User: The target is a DUF4440 domain-containing protein from Hymenobacter.

Target sequence: MQQQDMAKATACMSKNVRFLVNGEPVMSGRDSVTTYWLKRSFSNTSNLKPTPLQMNSDATMGYGTGYYTYDIKPMANLPKGATGRGSYMIASRKEGAIWQFAYIHLAEDPIKPNK

Starting nanobody, numbered sequentially along the chain: EVQVVESGGGLVQPGGSLRLSCAASGFSLSEDYVSIGWYRQAPGNQHERVAIIDFEDDTFYPDSVKGRFTISRDNAKNTGYLQMNSLKSEDTAVYYCATTKQRTLFPPREYWGQGTQVTVSS

In silico complex, binder last:
């Protein structure tokens, strides 16, 4: 089930996607984002809940903004896990009949350890 | 150079007490998002977490030490502490201090000491 969800997330990205998250080097390409971000996120988090704020598009390009929250699984330094949150800006491009993410920018807020 | 160094280990009889110190250098424990953890390893075992004080100063202990061990930190002295009371032979291990700075989901910055031996024996 989680492997199917990661495959769906991977398929939504352009092969040439650019992925930015605060404090990290730019990840260029679907394989880079999968290796350095998606695998870690799917292994360590759950319950991703986006809250869209604005979306706009024309026939071939679009963007969406919003907020998100997620849960972080327990780990050595976070014995009861934590919650994470941030905001996103995602630009999409239509390739043939399907829309794919072309640019992803996340602004991650500080995590909040669970009590 | 960033370092953490444990001290205060030694030989103690069952029922005794020891206080371990974790002195940090090259960074400040008063920085935001810094947690301190104490871990122990007996021969043939993996590290066992025995105490955490997170960056919001909440503490966590496994049942094996709860009520006997107390973690604390003195940011002005740049030092964390583990007070170990009512020691048992099964507490014999090398004790490690680790500091973790983790602001976001991305990989934390983590520094480990070299360890200090605690031996509880008659």
């Amino acid at each position: 089930m989680q492997q199917q969800d990661m495959a769906k997330a991977t398929a939504c990205m352009s092969k040439n996607v650019r992925f930015l998250v605060n404090g990290e080097p730019v990840m260029s390409g679907r394989d880079s984002v999968t290796t350095y971000w998606l695998k870690r996120s799917f292994s360590n988090t759950s319950n991703l809940k986006p809250t869209p704020l604005q979306m706009n598009s024309d026939a071939t390009m679009g963007y969406g903004t919003g907020y998100y929250t997620y849960d972080i699984k327990p780990m050595a330094n976070l014995p009861k896990g934590a919650t994470g949150r941030g905001s996103y800006m995602i630009a999409s491009r239509k390739e043939g009949a399907i829309w794919q993410f072309a640019y992803i920018h996340l602004a991650e807020d500080p995590i909040k350890p669970n009590k | 150079e960033v370092q953490v160094v444990e001290s205060g280990g030694g030989l103690v009889q069952p029922g005794g007490s020891l206080r371990l110190s974790c002195a940090a250098s090259g960074f400040s424990l008063s920085e935001d998002y810094v947690s301190i953890g104490w871990y122990r390893q007996a021969p043939g075992n993996q590290h066992e977490r025995v105490a955490i004080i997170d960056f919001e100063d909440d503490t966590f202990y496994p049942d094996s030490v709860k009520g006997r061990f107390t973690i604390s930190r003195d940011n002005a002295k740049n030092t964390g502490y583990l007070q170990m009371n009512s020691l048992k032979s099964e507490d014999t291990a090398v004790y490690y201090c680790a500091t973790t700075k983790q602001r976001t989901l991305f990989p934390p910055r983590e520094y480990w000491g070299q360890g200090t031996q605690v031996t509880v024996s008659s």

Advisor: The structures are computed, so every effect on binding drawn from them is a prediction, not a measurement.

User: The first trial changes the binder from I to V at position 52. What happens?

Advisor: Predicted affinity is higher, and this design becomes the incumbent, the best so far and the base for further replacements. In CDR2, I52 rests against target P79. Valine keeps that contact and also meets target N77, so the shorter branched side chain may fit this loop more closely.

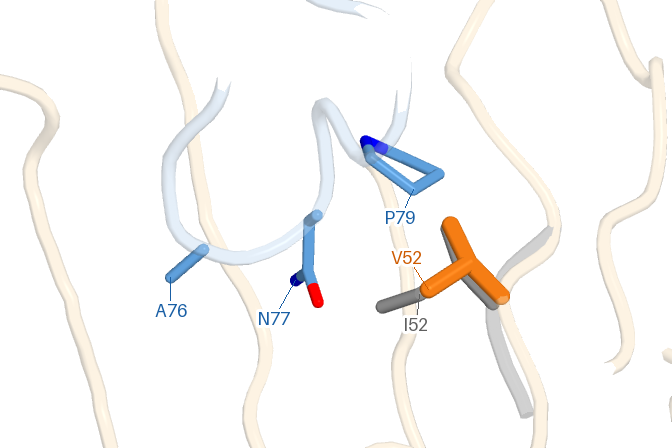
I to V at position 52, with the old side chain in gray, the new one in orange and target A76, N77 and P79 in blue. Only one of the repeated predictions is pictured each time, with dashes for its possible hydrogen bonds; the text goes by what most predictions agree on, which may be fewer bonds.

User: What about Y to V at position 33?

Advisor: Predicted affinity is far lower, so Y33 stays. This CDR1 tyrosine lies against target P110, whereas the valine variant cannot be placed reliably on the target. Aromatic rings pair well with proline, and valine may be too short to substitute.

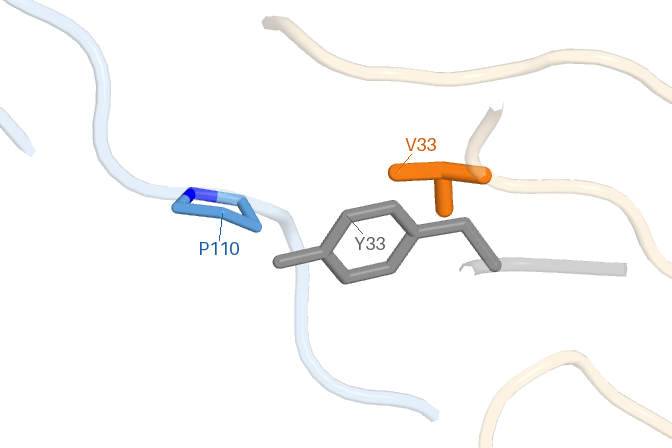
Y to V at position 33, beside target P110.

User: And V to I at position 52, with P to S at position 107?

Advisor: Predicted affinity is about the same, and the incumbent stands. Restoring isoleucine gives up the contact with target N77. In CDR3, P107 leans on target R40, while serine only grazes target G23 and E24. Serine may offset the reversal at position 52, but its effect is not isolated.

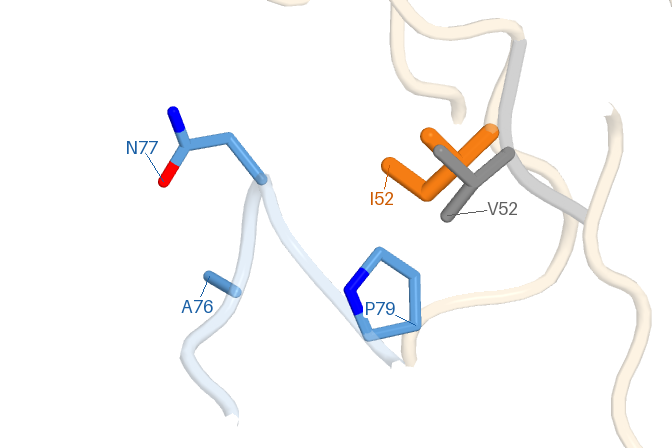
V to I at position 52, near target A76, N77 and P79.

User: How does R to V at position 103 fare?

Advisor: It lowers predicted affinity, so R103 remains. Either residue at this CDR3 position makes a backbone hydrogen bond with target I111, but only arginine lies against target P110. Binder L105 also loses target T45 and I72, suggesting that the long side chain both supplies packing and helps seat the loop.

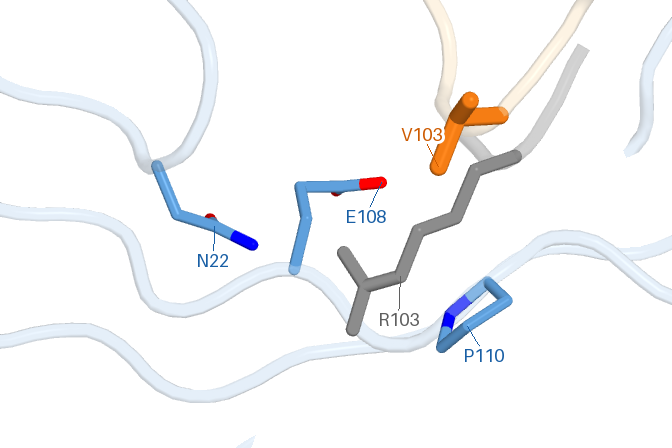
R to V at position 103, with target N22, E108 and P110.

User: Take Y to K at position 33 and L to F at position 105.

Advisor: The pair has much lower predicted affinity and is dropped. In the incumbent, Y33 meets target P110, and L105 in CDR3 nestles among target W37, S41, T45, Y70 and I72. The variant has no dependable bound arrangement. Losing the tyrosine ring or crowding the leucine's site could each be responsible.

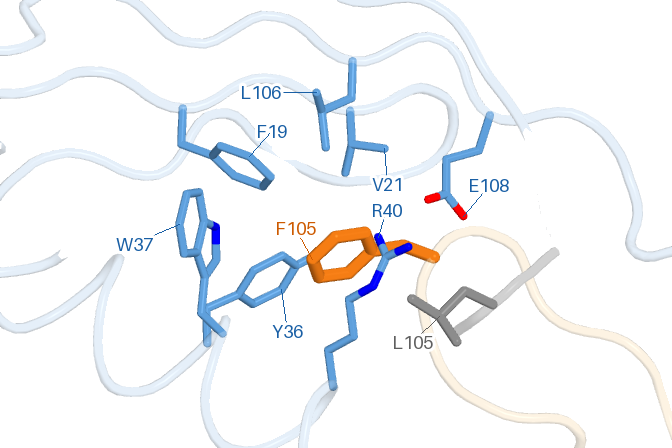
L to F at position 105, with target residues including Y36, W37 and R40.

User: What comes of I to M at position 36 plus F to V at position 55?

Advisor: Predicted affinity falls, and neither is kept. Position 36 in CDR1 only brushes target N77 with either residue. In CDR2, F55 spans target I111 and P113, but valine reaches just P113, and binder R103 loses its hold on target P110 and I111. Reduced hydrophobic coverage is a plausible cause, though methionine may contribute.

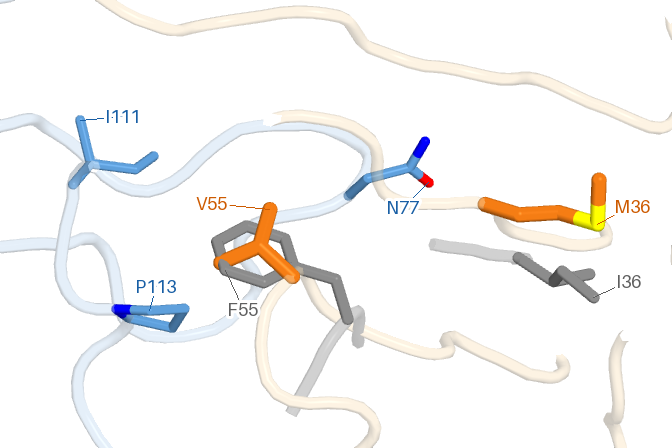
F to V at position 55 and I to M at position 36, with target N77, I111 and P113.

User: How about E to D at position 56 and T to I at position 100?

Advisor: Predicted affinity is far lower, leaving the incumbent in place. E56 in CDR2 forms a salt bridge with target K112, which the shorter aspartate lacks. T100 in CDR3 hydrogen-bonds to target N77, while isoleucine touches it without bonding. Either polar loss could matter.

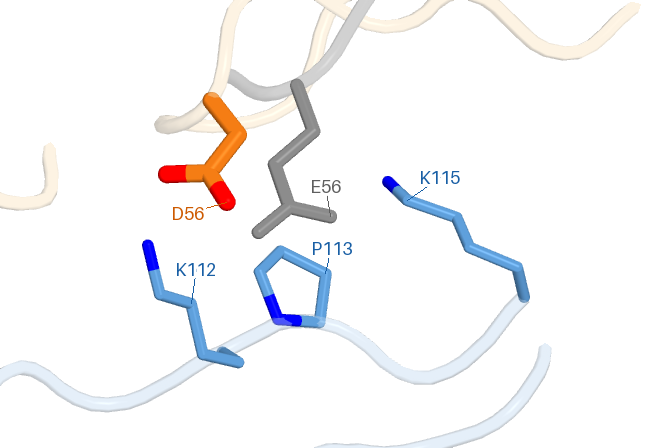
E to D at position 56, near target K112, P113 and K115.

User: What about F to Q at position 106 with P to I at position 108?

Advisor: Predicted affinity is higher, and both CDR3 replacements enter the incumbent. F106 contacts target V21, E24 and W37, whereas glutamine lies along W37 and R40 in a target helix. P108 has no lasting contact, but isoleucine reaches target M75. A polar side chain may suit the arginine's surroundings, and a hydrophobic one the methionine, though the credit cannot be divided.

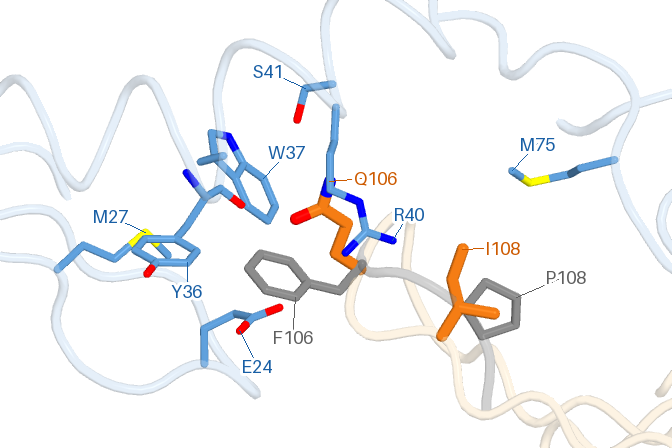
F to Q at position 106 and P to I at position 108, with target residues including W37, R40 and M75.

User: And Y to R at position 33, alongside R to I at position 103?

Advisor: This gives far lower predicted affinity, so both are discarded. The incumbent's Y33 and R103 both touch target P110, and R103 bonds to the backbone of target E108 and I111. The variant's placement is too uncertain to read, but disrupted packing around that proline is a reasonable guess.

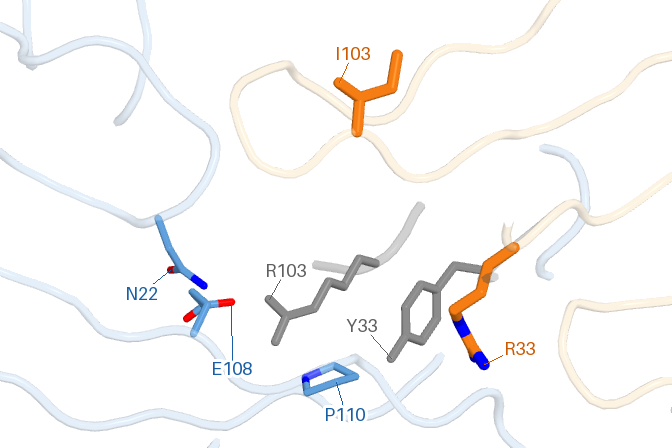
Y to R at position 33 and R to I at position 103, overlaid on the earlier design's pose, with target N22, E108 and P110.

User: Consider F to Y at position 55 and E to R at position 56.

Advisor: Predicted affinity drops sharply, and the incumbent holds. Its F55 covers target I111 and P113, and its E56 pairs with target K112. No trustworthy complex emerges for the variant. Arginine would bring positive charge toward that lysine and may be repelled, although the added hydroxyl could also hurt.

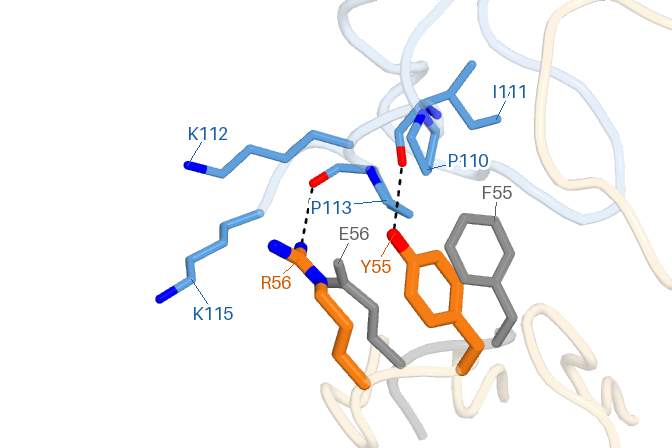
F to Y at position 55 and E to R at position 56, with target residues including I111, K112 and P113.

User: What do D to E at position 58 and P to S at position 107 do?

Advisor: They leave predicted affinity essentially unchanged and are not adopted. D58 in CDR2 forms a salt bridge with target K115; glutamate keeps the contact without the bridge. P107 now rests on target G23, while serine merely skims target E24. Both positions may be tolerant, or shifts elsewhere may compensate.

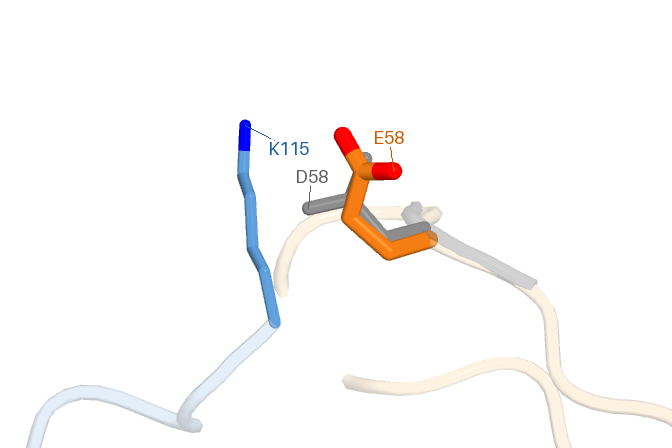
D to E at position 58, beside target K115.

User: What about T to I at position 100 alone?

Advisor: Predicted affinity is much lower, so T100 stays. Isoleucine has no hydroxyl to bond with target N77, and the backbones of binder S35, G37 and A98 lose their hydrogen bonds to that asparagine too. Threonine appears to support a whole polar network. This replacement could also account for the earlier drop when paired with aspartate at position 56.

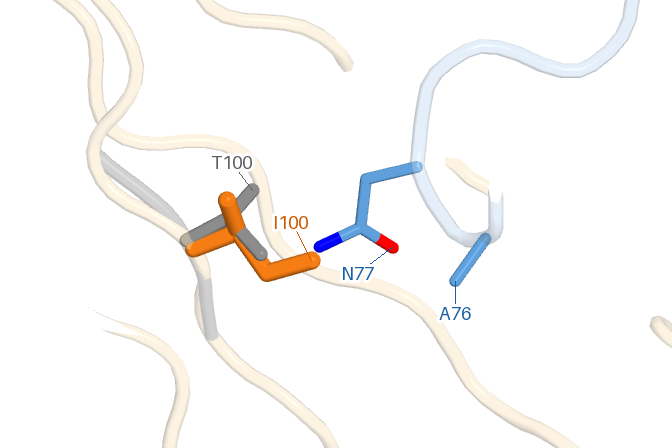
T to I at position 100, near target A76 and N77.

User: And F to Y at position 60?

Advisor: There is no clear change in predicted affinity, so the incumbent stands. Either ring at this CDR2 position sits against target P79 and K80, suggesting room for the hydroxyl. Elsewhere, binder Q106 gains a hydrogen bond to target S41, while binder R103 loses its bond to the backbone of target E108.

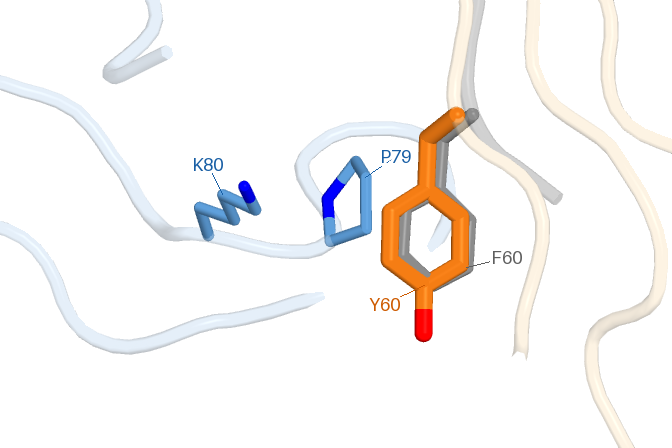
F to Y at position 60, with target P79 and K80.

User: How does F to T at position 60 compare?

Advisor: Predicted affinity is far lower than the incumbent's, and threonine is rejected. It retains target P79 but loses K80, and binder R49 and R103 lose hydrogen bonds to the target backbone at M75 and E108. A broad ring may support this edge of the interface in a way a small side chain cannot.

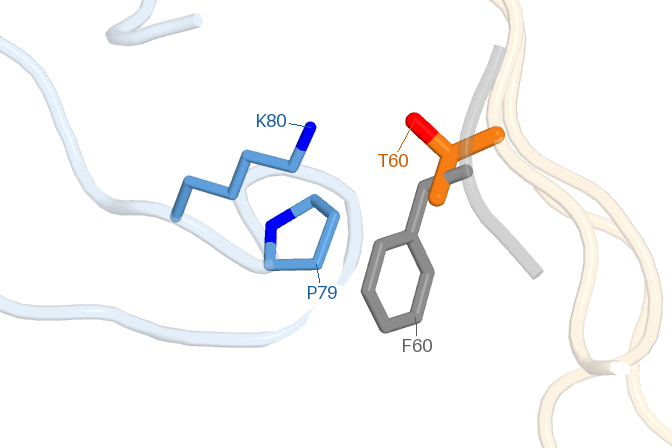
F to T at position 60, with target P79 and K80.

User: What happens with T to I at position 104?

Advisor: Predicted affinity falls steeply, so T104 is retained in CDR3. Both residues contact target E108, and I104 adds a backbone hydrogen bond to target Y36. However, binder V52 loses target P79 and binder F60 loses target K80. A bulkier, nonpolar side chain beside the glutamate may shift the binder at the expense of distant contacts.

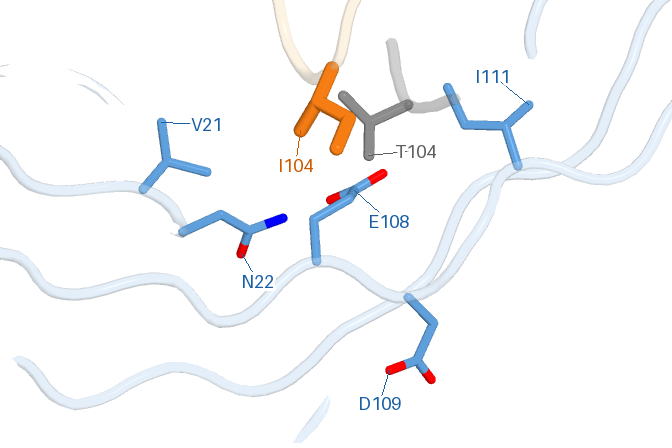
T to I at position 104, with target residues including E108, D109 and I111.

User: Take Y to T at position 33 with E to R at position 56.

Advisor: Far lower predicted affinity rules this pair out. It removes the ring that meets target P110 and reverses the charge facing target K112, and the binder's position becomes uncertain. Both concerns echo earlier trials, but this one cannot separate them.

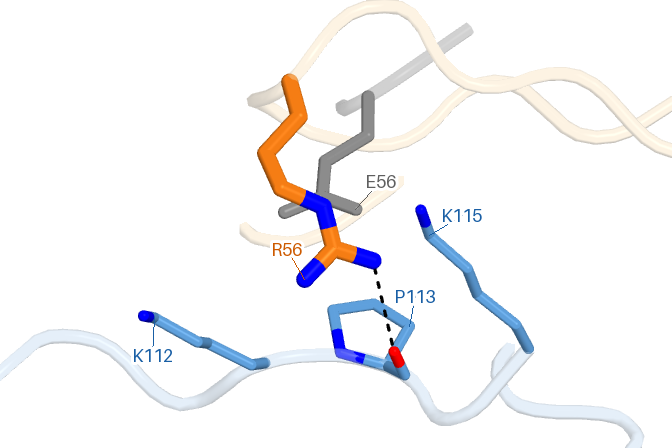
E to R at position 56, near target K112, P113 and K115.

User: What about T to H at position 100 and E to W at position 110?

Advisor: Predicted affinity is much lower, and neither CDR3 replacement carries forward. Histidine touches target N77 and L78 but lacks threonine's hydrogen bond to N77. Tryptophan presses against target A76 and N77, where E110 hardly reaches A76. Binder S35 and G37 lose contacts with that asparagine, so the added bulk may disturb its polar surroundings.

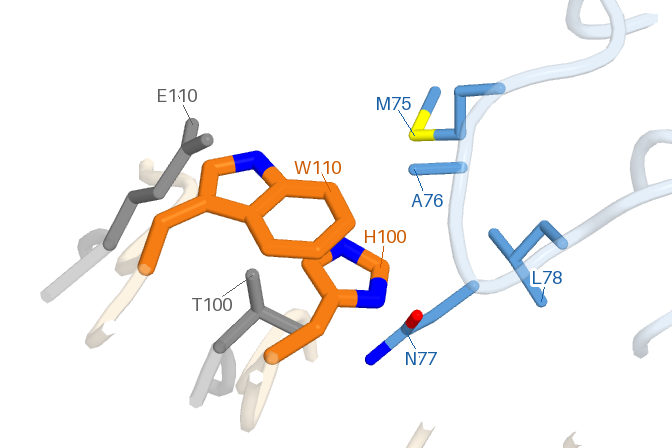
T to H at position 100 and E to W at position 110, with target M75, A76, N77 and L78.

User: And E to D at position 31, with F to Y at position 60?

Advisor: Predicted affinity is higher, making this the incumbent. Position 31 in CDR1 has no persistent target contact with either residue, and Y60 keeps target P79 but not K80. Since tyrosine alone makes little difference, the gain seems to need D31, by itself or in combination. The contacts do not explain why.

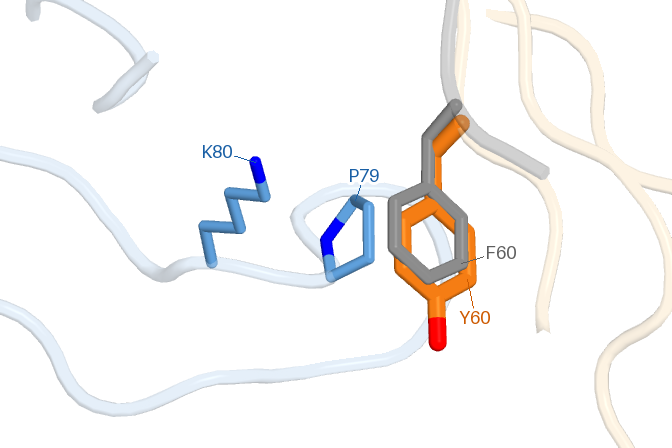
F to Y at position 60, beside target P79 and K80.

User: Which design is best overall?

Advisor: The current incumbent, whose predicted affinity is far higher than the starting design's and whose interface is modeled with confidence. It carries E to D at position 31, I to V at position 52, F to Y at position 60, F to Q at position 106 and P to I at position 108.

Final sequence: EVQVVESGGGLVQPGGSLRLSCAASGFSLSDDYVSIGWYRQAPGNQHERVAVIDFEDDTYYPDSVKGRFTISRDNAKNTGYLQMNSLKSEDTAVYYCATTKQRTLQPIREYWGQGTQVTVSS

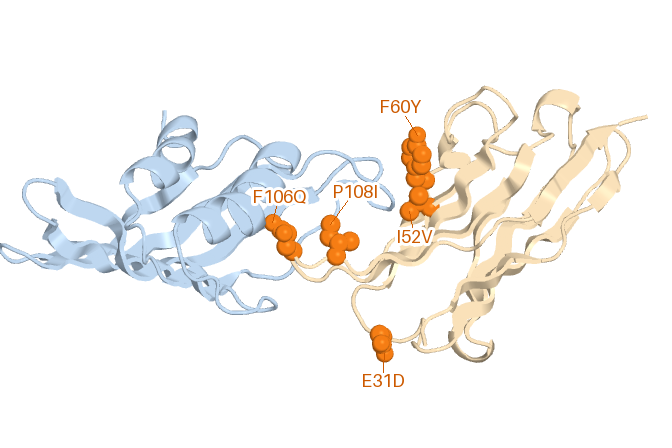
The whole final complex, with the target in pale blue, the binder in pale orange and side chains that differ from the start as orange spheres.

User: What does this target want from a binder?

Advisor: The predictions favor a polar setting for target N77, with a small hydrogen-bonding threonine at binder position 100 and a compact valine at 52. They favor aromatic rings against the target's prolines: binder Y33 on P110, F or Y at 60 on P79 and, less certainly, F55 on P113. Acidic binder residues at 56 and 58 complement target K112 and K115, although neither is tested alone.

In the binder's CDR3, they favor the long R103, the small polar T104 and, on evidence from paired replacements, L105 near target Y70 and I72, plus Q106 with I108. They argue against removing the rings at 33 or 60, adding hydrophobic bulk at 100 or 104 and, probably, placing positive charge at 56.